# Fitting a helical minibinder to a bacterial cytidine deaminase

How does a small bundle of helices grip a surface made largely of loops? The site on this bacterial cytidine deaminase mixed aromatic rings, which suit nonpolar neighbours, with exposed backbone groups, which need well-placed hydrogen-bond partners. A binder had to accommodate both.

Target sequence: MNIEKLIKIAIENLKNSYSPYSKFKVSAVLETKEGELYTGVNIENASYPAGICAERVAIFKAISEGKKDFKRLVLIAEANNKLKIAYPCGICRQVLNEFKTNNFEIIVASSINNYKIYNIDELLPYSFGSKDMED

The starting minibinder, 83 residues long: GPLSKEEIAERLRELLEVVEEFARTEDRDVLEEALEMAMTLMGDIRERQAASDDADEDLYEWSEMAMGALEYLEAMEAYYAAH

Here is the predicted structure of the unmutated complex.
Amino acid sequence: MNIEKLIKIAIENLKNSYSPYSKFKVSAVLETKEGELYTGVNIENASYPAGICAERVAIFKAISEGKKDFKRLVLIAEANNKLKIAYPCGICRQVLNEFKTNNFEIIVASSINNYKIYNIDELLPYSFGSKDMED
Amino acid sequence: GPLSKEEIAERLRELLEVVEEFARTEDRDVLEEALEMAMTLMGDIRERQAASDDADEDLYEWSEMAMGALEYLEAMEAYYAAH
């Protein structure tokens, strides 16, 4: 499936986000190497730690069905009725790294025609928790 | 009532200072203080966000920073409990 079609699916699923607190809707589409798709949206909670990000929902659905070989992950956000690029958070980068394979692509998009492609190794050296918190 | 954005920003700066102190000293009492501060701040941010109809990019970014701090502190707590 091409990247633009994956982004289109991610955009359509934004409406399923449960984000009453931040008002940021985030949607993820995970594609396996076999071409299967697993979607996820952020699900917030008044107690922040009880929430879960979109990419983890998608990944954990795939894992719980025994799928571990990932090809691409698409992320997109919406805030104030505008589509926006969203990057994976630090925990999500570590979760993605656990299951990385050759040529696993992370696609962050703001439209079907505006996106950036990373591999997970490009994102790990700059993860929020380890680098931004240097003490 | 909910804290102002200015108060939240100040609480975030304070949290990061205590996290730095913990990283420097490895003091378990400082770790516990930082954990409580992080959890409280996340609640304060959620309360402020709930009071607004619009997404606030500063609050969103600050919540991601506070969550990153909390995740680091929880990882350290788990490490000390196992060792």

All structures and binding outcomes here came from computer prediction, not from measurement.

At the start, the binder's second helix lay against target Tyr21, Ser22, Tyr48 and Pro49. The following loop hydrogen-bonded to target Lys23 and Asn80, and the third helix reached from target Phe24 across to Ile91. Each trial altered the running best, initially this starting design.

## Trial 1: A23I, Q49I and E71M

These three changes reduced predicted binding, and no reliable pose emerged. In the binder's second helix, Gln49 had rested on target Tyr21 and Ser22 and made a backbone hydrogen bond with Lys23. Binder Glu71 had touched target Ile91, while Ala23 had no steady partner. Branched, nonpolar isoleucine may have suited position 49 poorly, but the blame could not be separated.

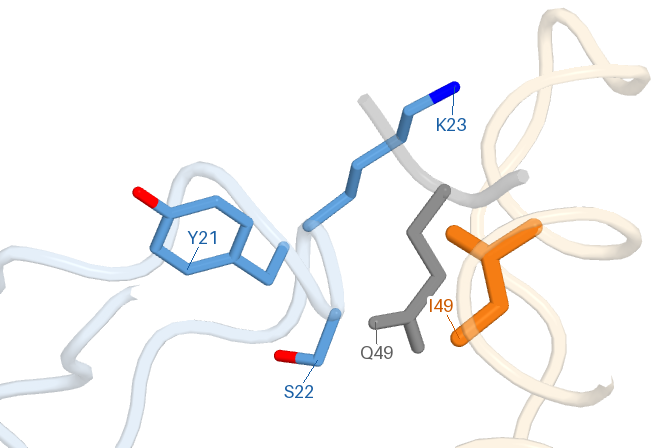
Q49I beside target Tyr21, Ser22 and Lys23, with the old side chain gray, the new one orange and the target's residues blue. Dashes in these pictures mark polar contacts in a single prediction; the description keeps to bonds found in a majority of the models.

## Trial 2: S52Q

Predicted binding was essentially unchanged by S52Q, and serine stayed. Either residue at this binder loop position made a backbone hydrogen bond with target Lys23. All amino acids share the main chain, which probably explained why a longer side chain mattered little.

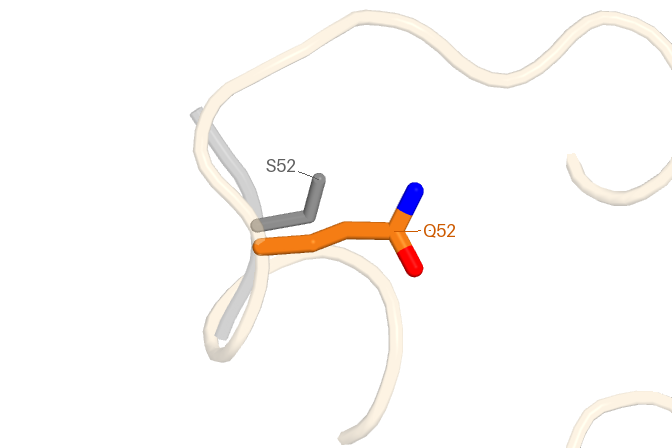
S52Q, with no target residue close enough to be drawn.

## Trial 3: Q49T

With Q49T alone, the modelled interaction got weaker. No dependable pose remained to replace binder Gln49's contacts with target Tyr21, Ser22 and Lys23. Threonine is polar too, so polarity was evidently not enough. It is also short and branches beside the backbone, which may have cost both reach and helix stability.

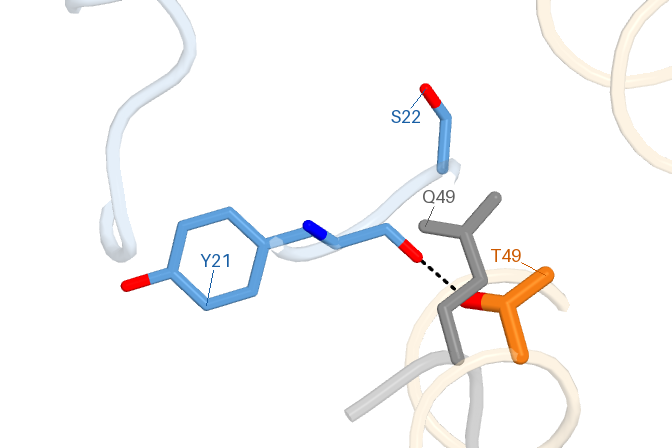
Q49T next to target Tyr21 and Ser22.

## Trial 4: A23M and R46M

This pair was predicted to be harmless but no real help, and was not kept. Arg46, in the binder's second helix, had lain against target Tyr21 and Tyr48 and hydrogen-bonded to the backbone of Asn45. Methionine lost that bond but kept both rings and added target Ala46, suggesting that a long, flexible chain did much of arginine's job. Binder Met23 also reached target Gly129, so a gain there could have masked a loss.

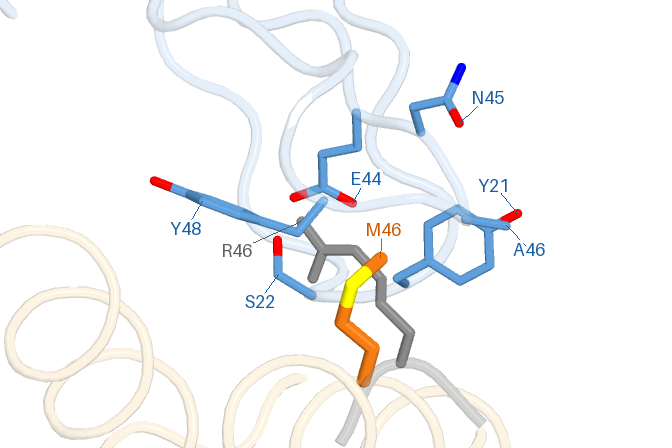
R46M among target Tyr21, Asn45, Ala46 and Tyr48.

## Trial 5: Q49L and A55V

The modelled interface deteriorated with these changes, leaving the binder's placement uncertain. Ala55, in the binder's loop, had nestled against target Lys23 and Phe24 with a backbone hydrogen bond to Asn80. Valine may have crowded that spot. Equally, leucine at binder position 49 lacked glutamine's length and polar tip.

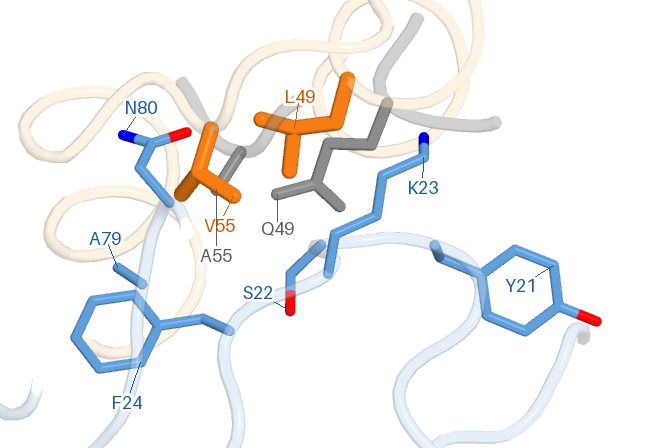
A55V and Q49L near target Tyr21, Ser22, Lys23, Phe24 and Asn80.

## Trial 6: Y60L

Y60L left predicted binding about where it was, so tyrosine remained. From the binder's third helix, Tyr60 had covered target Ser22 and Phe24. Leucine kept only Phe24, while binder Met42 and Met67 picked up target Pro49. A sizeable nonpolar side chain apparently sufficed here, even without a ring.

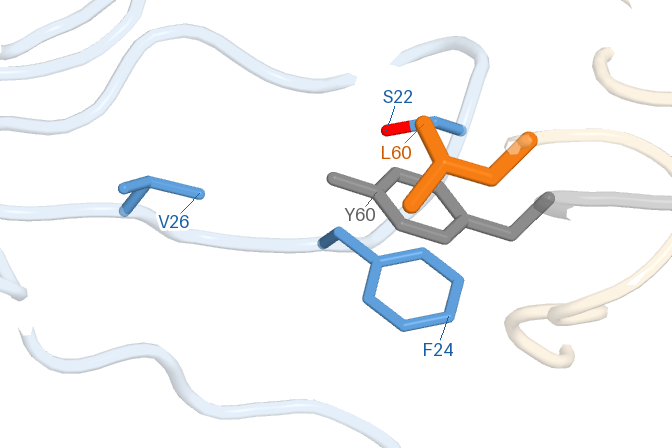
Y60L facing target Ser22, Phe24 and Val26.

## Trial 7: M42I, R46A and A55M

Together these were expected to reduce affinity, and the model found no convincing arrangement. Binder Met42 and Arg46 had both leaned on target Tyr48. Isoleucine reshaped one support and alanine removed most of the other, while methionine added bulk to the binder's loop near target Phe24. Any of these could have been responsible.

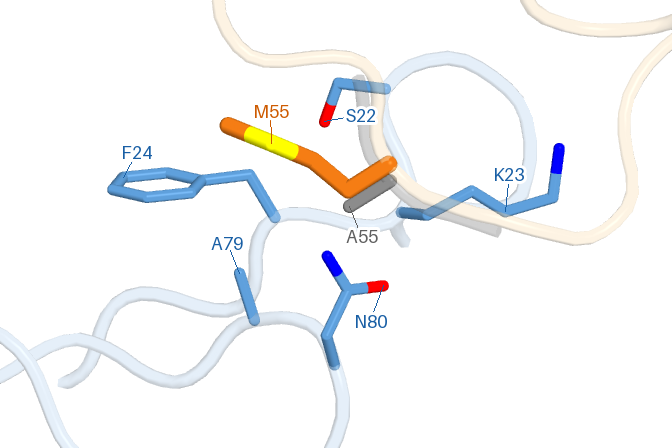
A55M near target Lys23, Phe24, Ala79 and Asn80.

## Trial 8: M42L

Predicted binding improved greatly with M42L, which became the running best. Like methionine, leucine in the binder's second helix pressed against target Tyr48. Nearby, binder Ser63 gained a hydrogen bond to that tyrosine, and binder Met67 met target Pro49. Leucine is compact, favors helices and has fewer rotatable bonds than methionine, so it may have given the ring a firmer seat.

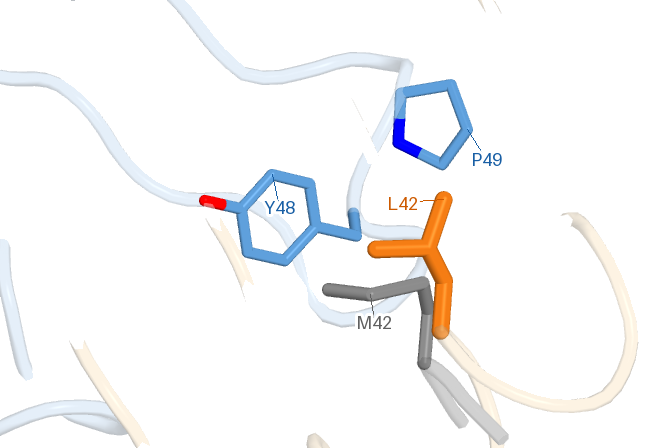
M42L beside target Tyr48 and Pro49.

## Trial 9: L42F and M67F

The two phenylalanines made the modelled interaction much weaker, with no trustworthy pose. Binder Leu42 and Met67 had approached target Tyr48 from separate helices, Met67 also touching Pro49. Aromatic rings can pair well, but these two were probably too bulky or rigid, at least in combination.

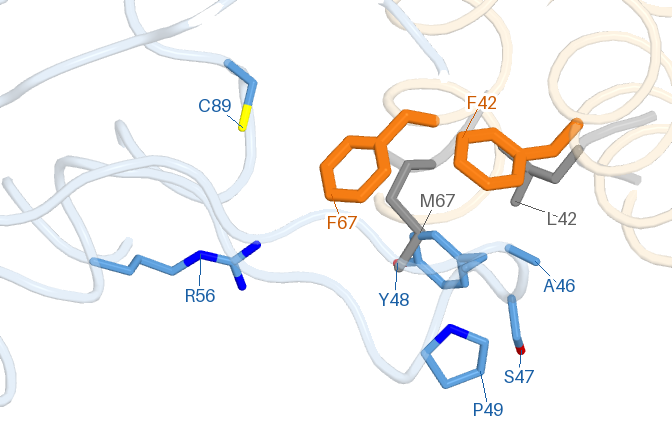
M67F and L42F around target Tyr48 and Pro49.

## Trial 10: M39L, E64Q and M65E

The modelled interface improved, and all three changes entered the running best. The new residues themselves did little directly: binder Leu39 only grazed target Pro49, Gln64 loosened its predecessor's contact with target Cys89, and Glu65 lost a faint touch on target Tyr126.

Their neighbours rearranged. Binder Leu42 gained target Pro49 as Met67 lost it, Gln49 replaced Ser63 in hydrogen-bonding to target Tyr48, and binder Arg46 moved its bond from the backbone of target Asn45 to that of Ala46. These exchanges did not clearly explain the gain or credit any one change.

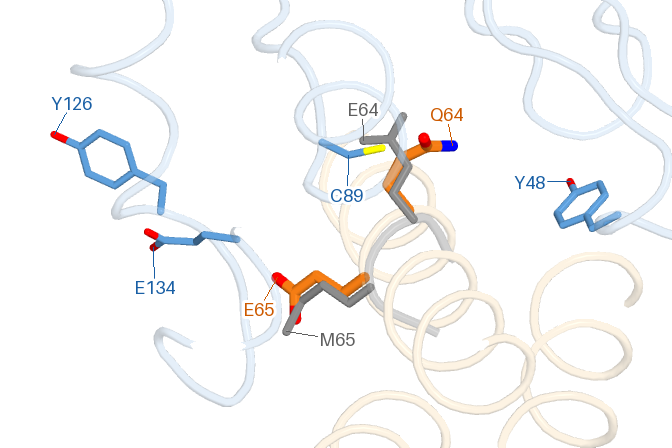
E64Q and M65E with target Tyr48, Cys89 and Tyr126.

## Trial 11: R46Y, A55Q and Y60V

This combination was predicted to be very harmful, and the binder had no well-defined position. The changes put a rigid ring in place of binder Arg46 beside target Tyr21 and Tyr48, enlarged the loop's Ala55, and shrank Tyr60 over target Phe24. With so much disturbed, the cause remained open.

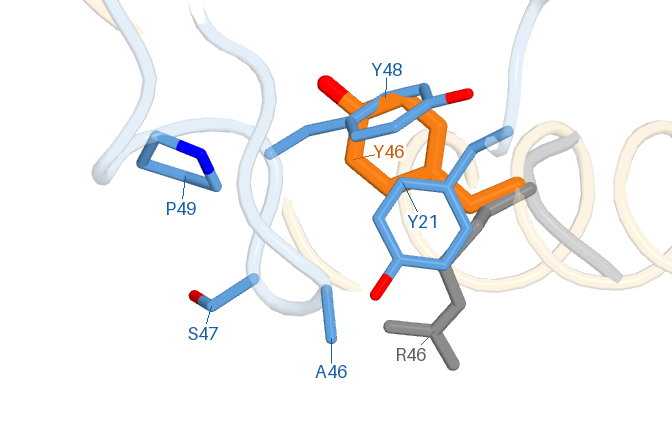
R46Y, laid onto the earlier design's pose, near target Tyr21, Ala46 and Tyr48.

## Trial 12: Q49E and S63G

These changes were expected to enhance affinity, and both were carried forward. Binder Glu49 kept glutamine's contacts with target Tyr21, Ser22 and Lys23 but dropped its hydrogen bond to Tyr48. In the third helix, binder Ser63 had been pressed against that tyrosine; now Gly63 and Gln64 both made backbone hydrogen bonds with it. Binder Arg46 bonded to target Asn45 again, and Ala55 gained target Ala79.

Glycine usually destabilizes a helix, but here the missing side chain may have let the target's ring approach the main chain. Neither change was tested alone.

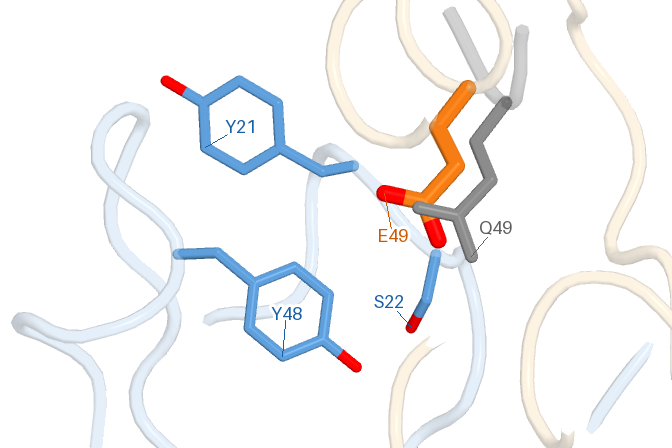
Q49E beside target Tyr21, Ser22 and Tyr48.

## Trial 13: E49Q, G63A and M76R

Predicted binding was reduced by this trio. Binder Gln49 recovered its hydrogen bond to target Tyr48, but the backbone bonds from positions 63 and 64 disappeared, with Ala63 simply touching the ring. Binder position 76 had no steady contact either way. This fitted the idea that even a methyl group obstructed the tyrosine, without proving it.

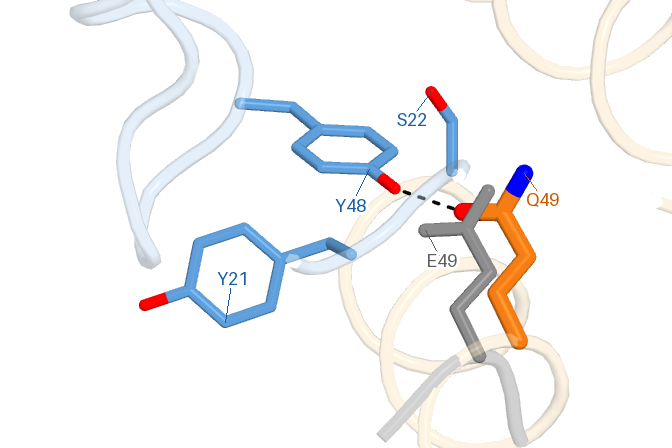
E49Q alongside target Tyr21, Ser22 and Tyr48.

## Trial 14: R46K

Although it preserved the charge, R46K weakened the modelled interaction. Lysine still lay against target Tyr21, Ala46 and Tyr48, but lost the bond to Asn45's backbone. Binder Gly63 and Gln64 also lost their bonds to target Tyr48, and a new salt bridge from binder Glu71 to target Arg56 did not compensate. Since uncharged methionine had been tolerated in an earlier setting, fit probably mattered more than positive charge.

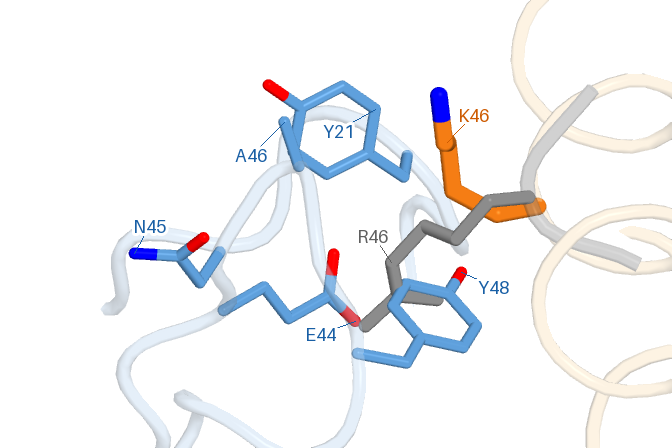
R46K among target Tyr21, Asn45, Ala46 and Tyr48.

## Trial 15: A55T, L70Y and E71H

The modelled interface deteriorated under these changes. In the binder's third helix, Tyr70 and His71 retained the existing contacts with target Pro49 and Ile91, respectively. In the loop, Thr55 gained a hydrogen bond to the backbone of target Lys23 but gave up Ala79 and the bond to Asn80. That trade may have been costly, though the other changes could have contributed.

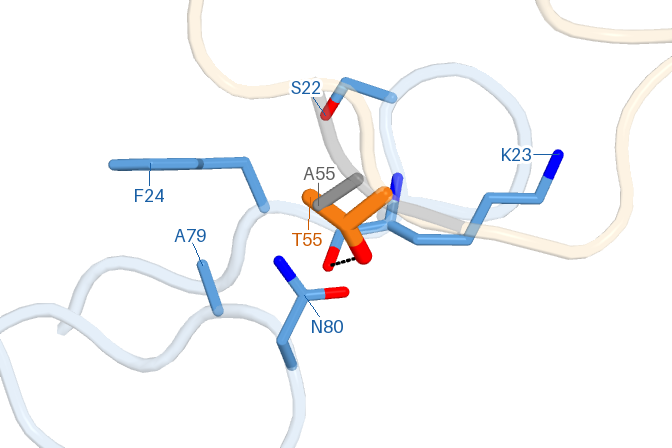
A55T near target Lys23, Phe24, Ala79 and Asn80.

## Trial 16: D54E

D54E made no appreciable difference to predicted binding and was not adopted. Both acids at this binder loop position merely brushed target Lys23 and Asn80, so an extra methylene presumably had little to act on.

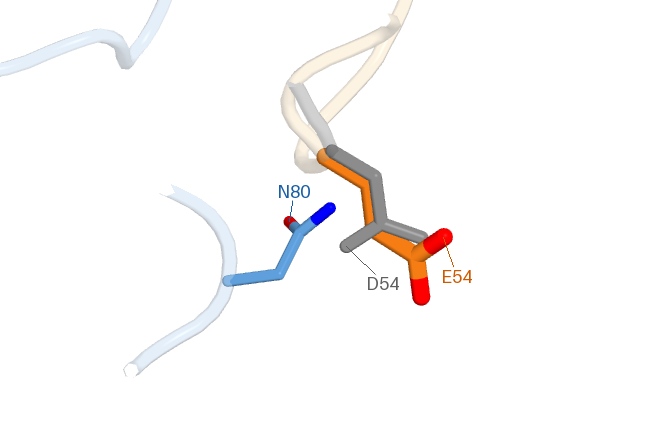
D54E next to target Asn80.

## Trial 17: R46T, Y60Q and M67I

Predicted binding fell sharply with this set, and no credible pose survived. Binder Arg46 and Met67, both long and flexible against target Tyr48, gave way to shorter, branched residues. A polar amide also replaced binder Tyr60's ring over target Phe24. Lost nonpolar packing was a plausible common thread.

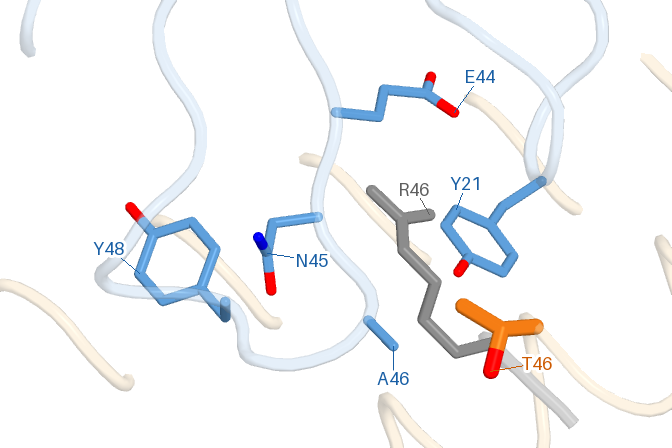
R46T with target Tyr21, Asn45, Ala46 and Tyr48.

## Trial 18: L42K, A55N and E71F

These changes were expected to reduce affinity severely, and the binder's location became unclear. Lysine brought a charge to binder Leu42's nonpolar seat against target Tyr48, asparagine enlarged binder position 55 beside target Ala79, and phenylalanine replaced binder Glu71 at target Ile91. The first two looked chemically awkward, but neither was isolated.

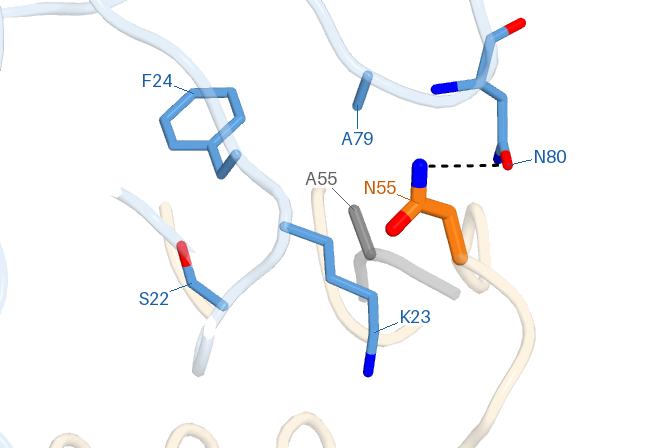
A55N beside target Lys23, Phe24, Ala79 and Asn80.

## Trial 19: R46E and L70I

The modelled interaction got far weaker with this pair, and the pose shifted. Binder Glu46 touched target Tyr48 and bonded to its backbone, but abandoned target Tyr21, Asn45 and Ala46. Binder Ile70 scarcely reached target Pro49, and the Gly63 and Gln64 bonds to target Tyr48 vanished. A shorter, negative side chain probably could not fill arginine's place, though isoleucine may have shared the blame.

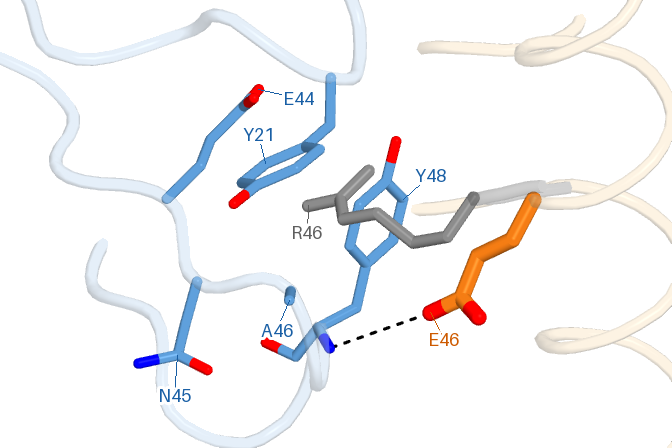
R46E among target Tyr21, Asn45, Ala46 and Tyr48.

## The final design

The overall best came from trial 12 and carried M39L, M42L, Q49E, S63G, E64Q and M65E. Its interface was confidently modelled, with predicted binding greatly improved over the start.

Final sequence: GPLSKEEIAERLRELLEVVEEFARTEDRDVLEEALEMALTLLGDIREREAASDDADEDLYEWGQEAMGALEYLEAMEAYYAAH

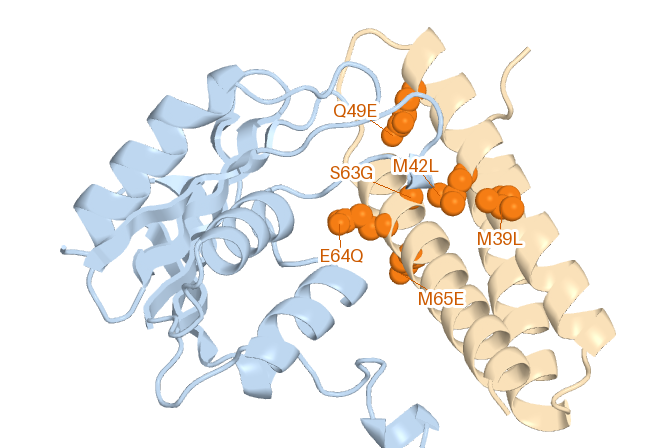
The final complex, with the target pale blue, the binder pale orange and side chains that differ from the start as orange spheres.

## What this target wants

The predictions favored a close fit around target Tyr48 and Pro49. On the binder, that meant leucine at 42, the clearest single gain, supported by nonpolar Met67 and Leu70. Position 46 suited a long, flexible chain spanning target Tyr21 and Tyr48, with arginine preferred to lysine. Glycine at 63, paired with glutamate at 49, appeared to let the binder's backbone hydrogen-bond to the target's Tyr48.

Along the target's loops, the models favored a long polar residue at binder position 49, little alanine at 55, and tyrosine or leucine at 60 over target Phe24. Binder Glu57 held a salt bridge to target Lys84, though it was never varied, while positions 52 and 54 tolerated the longer residues tried.

The predictions argued against short or nonpolar residues at binder position 49. With less certainty, because those changes came in groups, they also discouraged enlarging position 55, placing a short or acidic residue at 46, and putting rings at 42 and 67 or a charge at 42.